An antibody Fv against a lipocalin-like protein from Hymenobacter

The surface that this antibody covered was a stretch of beta strands, rich in aromatic and aliphatic side chains and bordered by polar and charged loops. It belonged to our target, a lipocalin-like domain-containing protein from Hymenobacter. All structures and binding effects were predicted by computer, and none was measured.

The target sequence was: MPRFLSLLLLSLTLLTAACKKEESKPKPSIEGRWTLKELVDYEYDAEGKLLTQKSDSSPAALYFYTVISKDSILFYDVKDNSPLGGDKLTYLSSDTFTYSSVTVVVKELTDHKLVLRYPSRNRTAGRPYHEFEDVYSR

The starting antibody was: VH: EVQLVESGGGLVQPGGSLRLSCATSGFTFSDYTMSWVRQAPGKGLVWIGEVKYPMPVINYTPSLKDQFTISRDNAKNTLYLQMNSLRAEDTAVYYCTRIDFPSDDDDTEPIEYWGQGTLVTVSS VL: DIQMTQSPSSLSASVGDRVTITCRASQDVSDYFNWYQQKPGKAPKLLIYYVDILQSGVPSRFSGSGSGTDFTFTISSLQPEDIATYYCQQSDYFTSTFGQGTKLEIK

Co-folded model of the target and the binder:
């Protein structure tokens, strides 16, 4: 009578890997009120080489805040909360949306920081061009 | 027809304040970068600042930013310039301007449309 | 601040002459550079943008050239109606600066 069945069952039990449970942290939401902290202007040559980078974080420049909802971005004056404009936004991907005919990229999003990157209004092929970043906190 | 009409100029004493208005018509005001430029009598042009489109960024000539505040009211199609702590050297014609993108280049911010200007005289 | 220096500050020329005005920026302004004409008692008028592109309705006798820090404005054959003060302008995202102007008179 063969007595090999117990040895075969021990070899099959080694294939189950213990799953490491890791609690996933909720991803930051873009929605809410964001305070402007810095404006950045990037200039590139026609081949995409960075030529200059300039920024402004002075109090006079940081005069508005933005409120982002599921389907809109709105701007307000910090002094009196008066509306400065805004429009519908339409997501093209998880980090890219359109606003007022401009494609905006979410370059950075944390619980406390948002960086929106967008091109100048029009870009002419074969010429230098600009891209901008608006840096927010909350 | 594009129109930019400045108002609110006049005589003001040194240290005083004044608010200029620019009433606009003939275009969708909220779709344009708007700016202020001044010119002292017999002197050259001085750019004061602008309020941009589509993000409402405001920029100033650095030496003027403590003294001047630009704002826009899109519901009223009106651009404003608040001027404080005025001095004799602020005597000038103040122009409301619209930045235009002549068909195929928007990176240079040329000023195609100018108002007729409003005179501010700072004199004791 | 970027300083824009025009040369000459004034000039006098005859009808039919070639007129050249130069403008120097205190630092590189790339091609973000425009020229304006201002006649007495009038607001300025855009002539040339992006260094060398003529605004619609501007006569072909006007031209611009240059890059970076050194820019030139030329009237190929001066006409009586060209009496004006001419201004160069640079603009970047954060600021804009005009030259001090060049007053053009006809002999």
């Amino acid at each position: 009578m063969p007595r090999f069945l117990s040895l075969l069952l021990l070899s099959l039990t080694l294939l189950t890997a213990a799953c490491k449970k890791e609690e996933s942290k909720p991803k930051p939401s873009i929605e809410g009120r964001w305070t402007l902290k810095e404006l950045v202007d990037y200039e590139y040559d026609a081949e995409g080489k960075l030529l200059t980078q300039k920024s402004d974080s002075s109090p006079a420049a940081l005069y508005f805040y933005t409120v982002i909802s599921k389907d809109s971005i709105l701007f307000y004056d910090v002094k009196d909360n008066s509306p400065l404009g805004g429009d519908k936004l339409t997501y093209l991907s998880s980090d890219t949306f359109t606003y007022s005919s401009v494609t905006v990229v979410v370059k950075e999003l944390t619980d406390h920081k948002l960086v929106l990157r967008y091109p100048s209004r029009n870009r002419t092929a074969g010429r230098p061009y600009h891209e901008f970043e608006d840096v927010y906190s909350r | 027809e594009v129109q930019l009409v400045e108002s609110g100029g006049g005589l003001v004493q040194p240290g005083g304040s004044l608010r200029l208005s620019c009433a606009t018509s003939g275009f969708t005001f909220s779709d344009y970068t708007m700016s202020w430029v001044r010119q002292a009598p017999g002197k050259g042009l001085v750019w004061i600042g602008e309020v941009k489109y589509p993000m409402p960024v405001i920029n100033y000539t650095p030496s003027l930013k403590d003294q001047f505040t630009i704002s826009r009211d899109n519901a009223k199609n009106t651009l404003y310039l608040q001027m404080n702590s005025l001095r004799a050297e602020d005597t000038a014609v103040y122009y409301c301007t619209r930045i235009d993108f002549p068909s195929d280049d928007d990176d240079t911010e040329p000023i195609e449309y100018w108002g007729q200007g409003t005179l501010v005289t700072v004199s004791s | 601040d970027i300083q824009m220096t025009q040369s000459p500050s004034s000039l006098s020329a005859s009808v039919g002459d070639r007129v050249t005005i130069t403008c120097r920026a205190s630092q590189d302004v790339s091609d973000y550079f425009n020229w304006y004409q201002q006649k007495p008692g009038k607001a300025p008028k855009l002539l040339i943008y992006y260094v060398d592109i003529l605004q619609s309705g501007v006569p072909s006798r006007f031209s611009g050239s240059g890059s970076g820090t050194d820019f030139t404005f030329t009237i190929s054959s001066l006409q009586p109606e060209d009496i004006a003060t001419y201004y160069c302008q640079q603009s970047d995202y954060f600021t804009s600066t005009f030259g001090q102007g060049t007053k053009l008179e006809i002999k």

Numbering ran sequentially along each chain, following no antibody scheme. I will call antibody residues heavy or light, and all others belong to the target.

At the outset, the CDR-H2 loop laid heavy Pro54, Met55, Pro56 and Val57 against a hydrophobic patch that included target Phe64, Phe75, Tyr99 and Tyr118. CDR-H3 met the loop around target Arg121, while the light chain reached target Lys54, Arg127 and His130. Each variant was made from, and compared with, the best design so far, which I will call the parent sequence.

1. Binding was evaluated for heavy I99L with heavy D106N, which together helped predicted binding. Heavy Asp106 had rested against target Arg121 and Asn122 and hydrogen-bonded to their backbone, whereas the asparagine made backbone hydrogen bonds with target Asn122 and Thr124. Heavy position 99 had no lasting contact before or after. A neutral amide may have let CDR-H3 settle more comfortably along this loop, although neither mutation was tested alone. Both were carried forward.

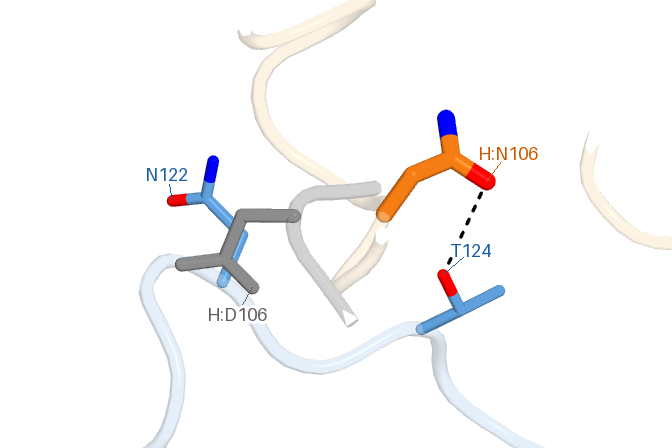
Heavy D106N is shown near target Asn122 and Thr124, with the old binder laid onto the new pose, the old side chain gray, the new one orange and target residues blue. Only one of the repeated predictions is pictured each time, with dashes for its possible hydrogen bonds; the description keeps to bonds found in a majority of the models.

2. Introduced into the parent sequence, heavy Y53P and heavy N106D gave a predicted affinity that was severely compromised. Heavy Tyr53 had leaned on target Ser100, and heavy Asn106 had bonded to target Asn122 and Thr124, but this variant could not be placed reliably on the target. Because the starting antibody had accommodated the aspartate, I would suspect the proline, which removed an aromatic ring and constrained the CDR-H2 backbone. Neither mutation was kept.

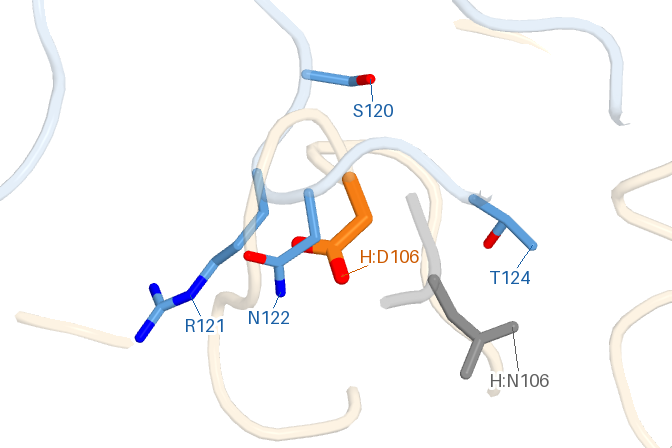
Heavy N106D is shown near target Ser120, Arg121, Asn122 and Thr124, with the variant laid onto the earlier design's pose.

3. Against the target, heavy F101Y and heavy P110L made for an essentially unchanged binder in the prediction. The tyrosine lay against target Arg121 as the phenylalanine had, and neither residue at heavy position 110 made a steady contact. Elsewhere, light Tyr50 gained a hydrogen bond to target Arg127, while the losses included the salt bridge from light Asp92 to target Lys54. These changes may have roughly cancelled, and the parent sequence stayed.

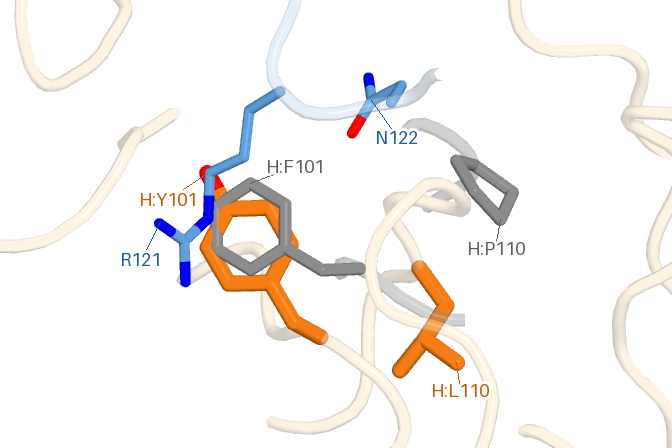
Heavy F101Y and heavy P110L are shown with target Arg121 and Asn122.

4. Binding was evaluated for heavy P56A with heavy F101I, a pair predicted to hurt it greatly. Heavy Pro56 had nestled among target Phe64, Phe75 and Leu84, with a backbone hydrogen bond to target Tyr63, and heavy Phe101 had touched target Arg121. No dependable arrangement emerged for the variant. Alanine offered less hydrophobic surface and rigidity, and isoleucine lacked a flat face for the arginine, so either could have contributed. Both were dropped.

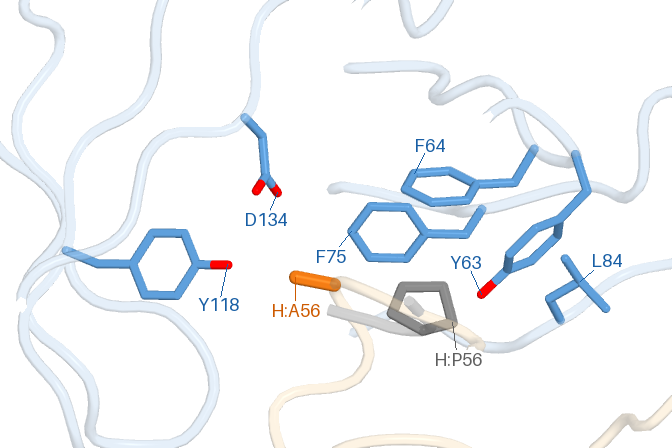
Heavy P56A is shown with target Tyr63, Phe64, Phe75, Leu84, Tyr118 and Asp134.

5. Introduced together, heavy P54I and light D52Y gave a computed affinity that was sharply reduced. Heavy Pro54 had contacted target Tyr99 and Val102, with a backbone hydrogen bond to the former, and light Asp52 had formed a salt bridge with target Arg127. The new complex was too uncertain to interpret. Losing the proline's constraint, the complementary charge or both was a plausible cause, and the parent sequence stood.

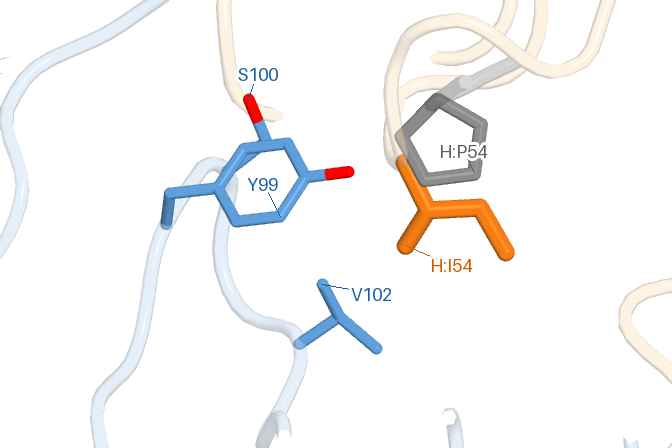
Heavy P54I is shown with target Tyr99, Ser100 and Val102.

6. Heavy Y53R and heavy I58V made for a much worse predicted binder. The arginine only grazed target Ser100, where the tyrosine had rested, while the valine preserved the contact with target Tyr63. Farther away, light Tyr32 lost target His130 and light Asp92 lost its salt bridge. A positive charge near target Arg121 may have been unwelcome, though the smaller valine could also have mattered. The pair was discarded.

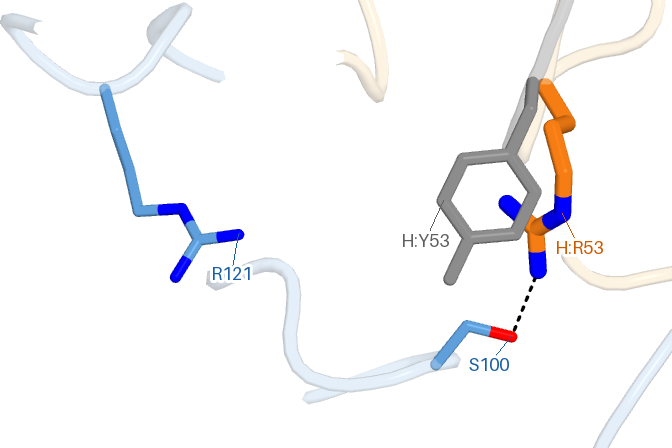
Heavy Y53R is shown with target Ser100 and Arg121.

7. Binding was modelled for heavy D31Q with heavy P56I, which hurt it severely. Heavy Asp31 had merely brushed target Arg121, whereas heavy Pro56 had sat in the aromatic patch. With no trustworthy placement of the variant, I can only infer that the proline was the greater loss, and that hydrophobicity could not substitute for its shape. The parent sequence was retained.

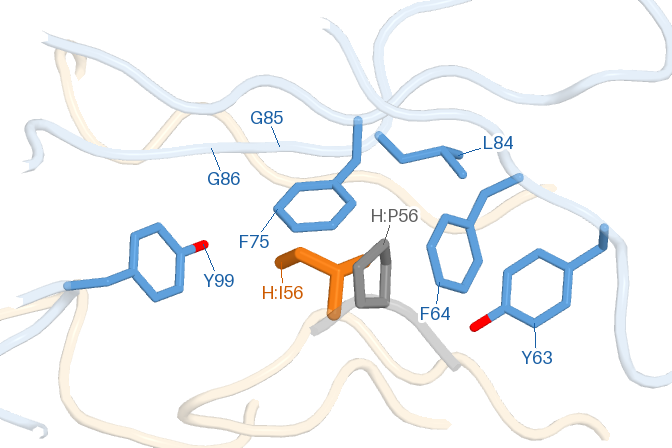
Heavy P56I is shown with target Tyr63, Phe64, Phe75, Leu84, Gly85, Gly86 and Tyr99.

8. Introduced into the antibody, heavy P56Y and light Y50W left the expected affinity badly compromised. Heavy Tyr56 reached target Phe64, Tyr118 and Phe132, but gave up the proline's contacts with target Tyr63, Phe75 and Leu84. Light Trp50 still lay on target Arg127, without the earlier backbone hydrogen bond or the contact with target Thr124. The antibody shifted, and heavy Pro54 lost its bond to target Tyr99. The larger rings probably pushed the loops out of register, and neither was adopted.

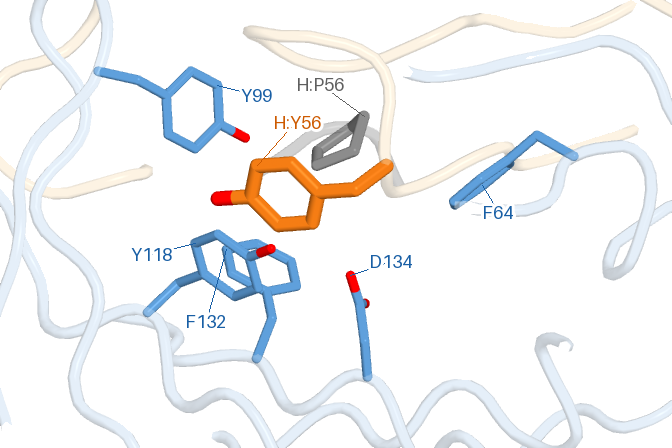
Heavy P56Y is shown with target Phe64, Tyr99, Tyr118, Phe132 and Asp134, with the old binder laid onto the new pose.

9. Against the target, heavy T33W and heavy F101Y made for a far better predicted binder. Heavy Thr33 had made no steady contact, but the tryptophan reached target Phe132. Heavy Tyr101 traded target Arg121 for Asn122, adding a backbone hydrogen bond. Heavy Asp100 gained a salt bridge with target Arg121, and heavy Asp31 and Pro102 gained backbone bonds to the same loop, although some contacts elsewhere were lost. Since heavy F101Y had brought no gain in variant 3, the indole filling a gap was an attractive explanation, but it was never tested alone. Both mutations entered the parent sequence.

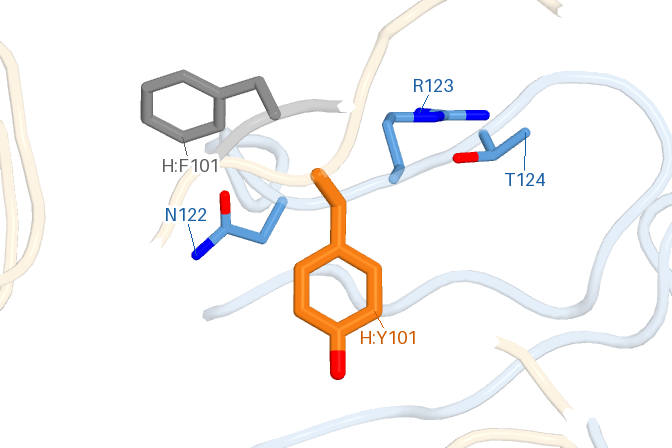
Heavy F101Y is shown with target Asn122, Arg123 and Thr124, with the old binder laid onto the new pose.

10. Binding was evaluated for heavy P56F with heavy Y101N, which hurt it greatly in the prediction. Heavy Pro56 had engaged target Tyr63, Phe64 and Phe75, and heavy Tyr101 had held target Asn122. The variant found no convincing position on the target. Phenylalanine may have distorted the CDR-H2 turn, while asparagine removed a broad ring from CDR-H3. Neither went forward.

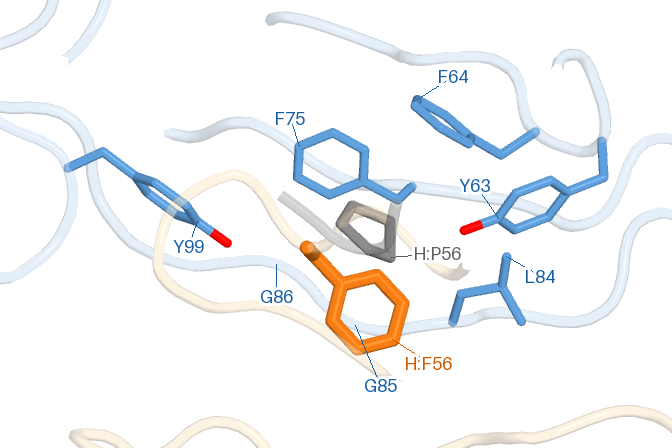
Heavy P56F is shown with target Tyr63, Phe64, Phe75, Leu84, Gly85, Gly86 and Tyr99.

11. Introduced together, heavy Y32D and heavy D100Y gave a much lower predicted affinity. Heavy position 32 lost a glancing contact with target Arg121, and heavy position 100 exchanged its salt bridge to that arginine for a faint touch on target Asn122. The backbone bonds from heavy Tyr101 and Pro102 also disappeared, suggesting that the charge pair had helped to position CDR-H3 in this parent sequence. Both mutations were set aside.

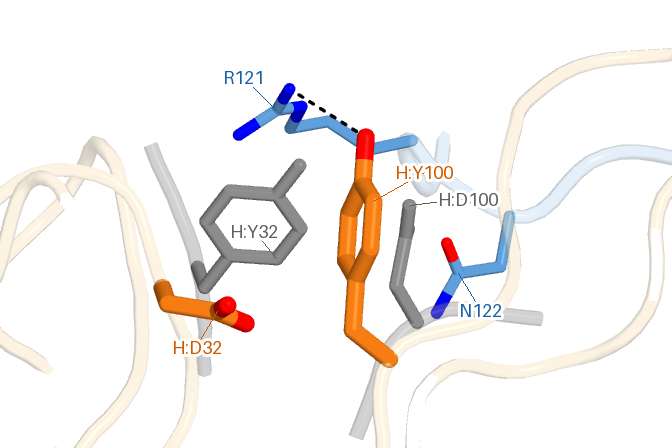
Heavy D100Y and heavy Y32D are shown with target Arg121 and Asn122.

12. Light I53T and light F94L made for a far worse binder, as computed. Light Ile53 had lain against target Arg127, which the threonine no longer held. Light Phe94 had spanned target Asp41, Lys54, Ser55 and Asp56, whereas the leucine touched only the lysine. The antibody moved, and heavy Trp33 lost target Phe132. Even these polar sites appeared to benefit from ample nonpolar side chains, and the parent sequence remained.

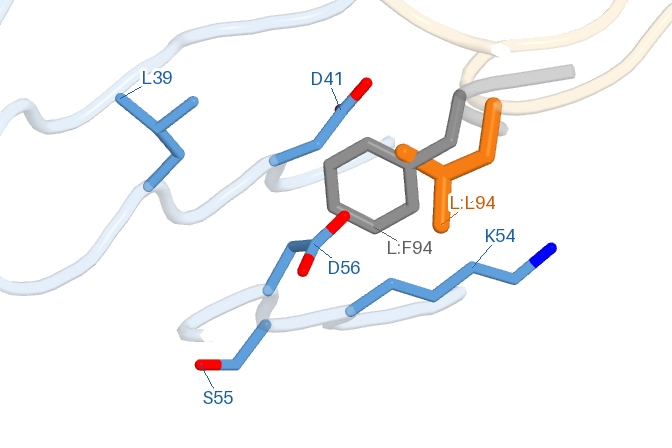
Light F94L is shown with target Leu39, Asp41, Lys54, Ser55 and Asp56.

13. Binding was evaluated for light Y32F with light I53L, which were predicted to help it. Light Tyr32 had touched target His130 and hydrogen-bonded to the backbone of target Pro128. The phenylalanine gave up that bond but fitted against target Glu43, Pro128, Tyr129 and His130, perhaps because the ring could settle closer without its hydroxyl. Light Leu53 kept the contact with target Arg127. Heavy Leu99 gained a backbone bond to target Arg121 as heavy Asp100 lost its salt bridge, so that charge pair was apparently dispensable here. Both mutations were kept, their separate contributions unknown.

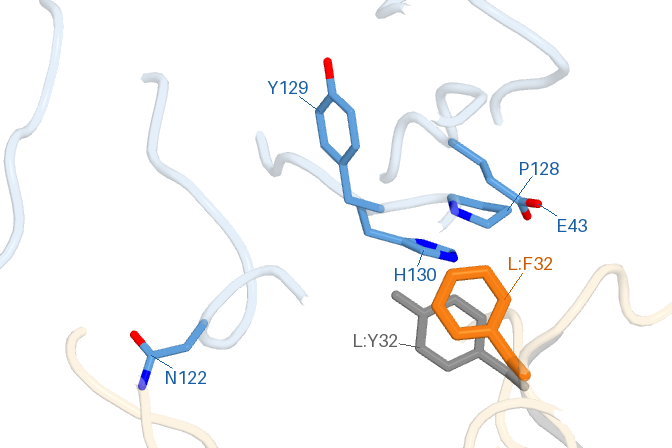
Light Y32F is shown with target Glu43, Asn122, Pro128, Tyr129 and His130.

14. Introduced into the parent sequence, heavy Y101T and light D92N gave a modelled affinity that was compromised. The threonine lost the tyrosine's contacts with target Arg121 and Asn122, and heavy Trp33 came away from target Ser120 and Phe132. Light Asn92 kept the bonds to target His130 and replaced a like-charge approach to target Glu43 with a hydrogen bond. That exchange looked favorable, so the missing ring was the likelier cause. Neither mutation was retained.

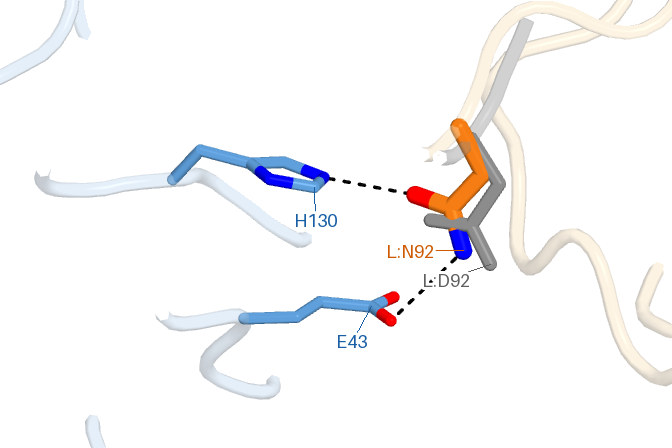
Light D92N is shown with target Glu43 and His130.

The best design overall was variant 13, carrying heavy T33W, I99L, F101Y and D106N with light Y32F and I53L. It was predicted to bind far better than the starting antibody, and its interface was modelled with confidence.

Its sequence was: VH: EVQLVESGGGLVQPGGSLRLSCATSGFTFSDYWMSWVRQAPGKGLVWIGEVKYPMPVINYTPSLKDQFTISRDNAKNTLYLQMNSLRAEDTAVYYCTRLDYPSDDNDTEPIEYWGQGTLVTVSS VL: DIQMTQSPSSLSASVGDRVTITCRASQDVSDFFNWYQQKPGKAPKLLIYYVDLLQSGVPSRFSGSGSGTDFTFTISSLQPEDIATYYCQQSDYFTSTFGQGTKLEIK

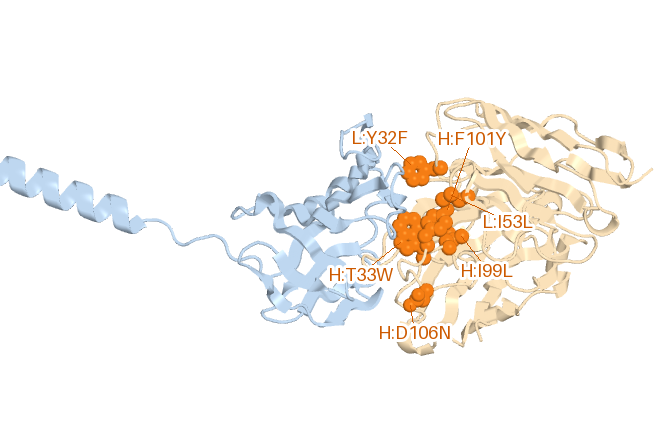
The whole final complex is shown with the target pale blue, the binder pale orange and the side chains that differ from the start as orange spheres.

So what did this target want from a binder? The predictions favored a compact hydrophobic CDR-H2, with heavy Pro54, Met55, Pro56 and Val57 on the aromatic patch and heavy Tyr53 beside target Ser100. They favored a large ring at heavy position 33, reaching target Phe132, and an aromatic residue at heavy position 101, beside target Arg121 and Asn122. On the light chain, they favored phenylalanines at positions 32 and 94, with light Tyr50, Asp52 and an aliphatic residue at position 53 gathered around target Arg127.

Because mutations came in pairs, what to avoid remained an inference. Every variant that replaced heavy Pro56 or Tyr53 fared far worse. The predictions also argued against removing the ring at heavy position 101 or light position 94, and against putting tyrosine in place of the aspartates near target Arg121 and Arg127.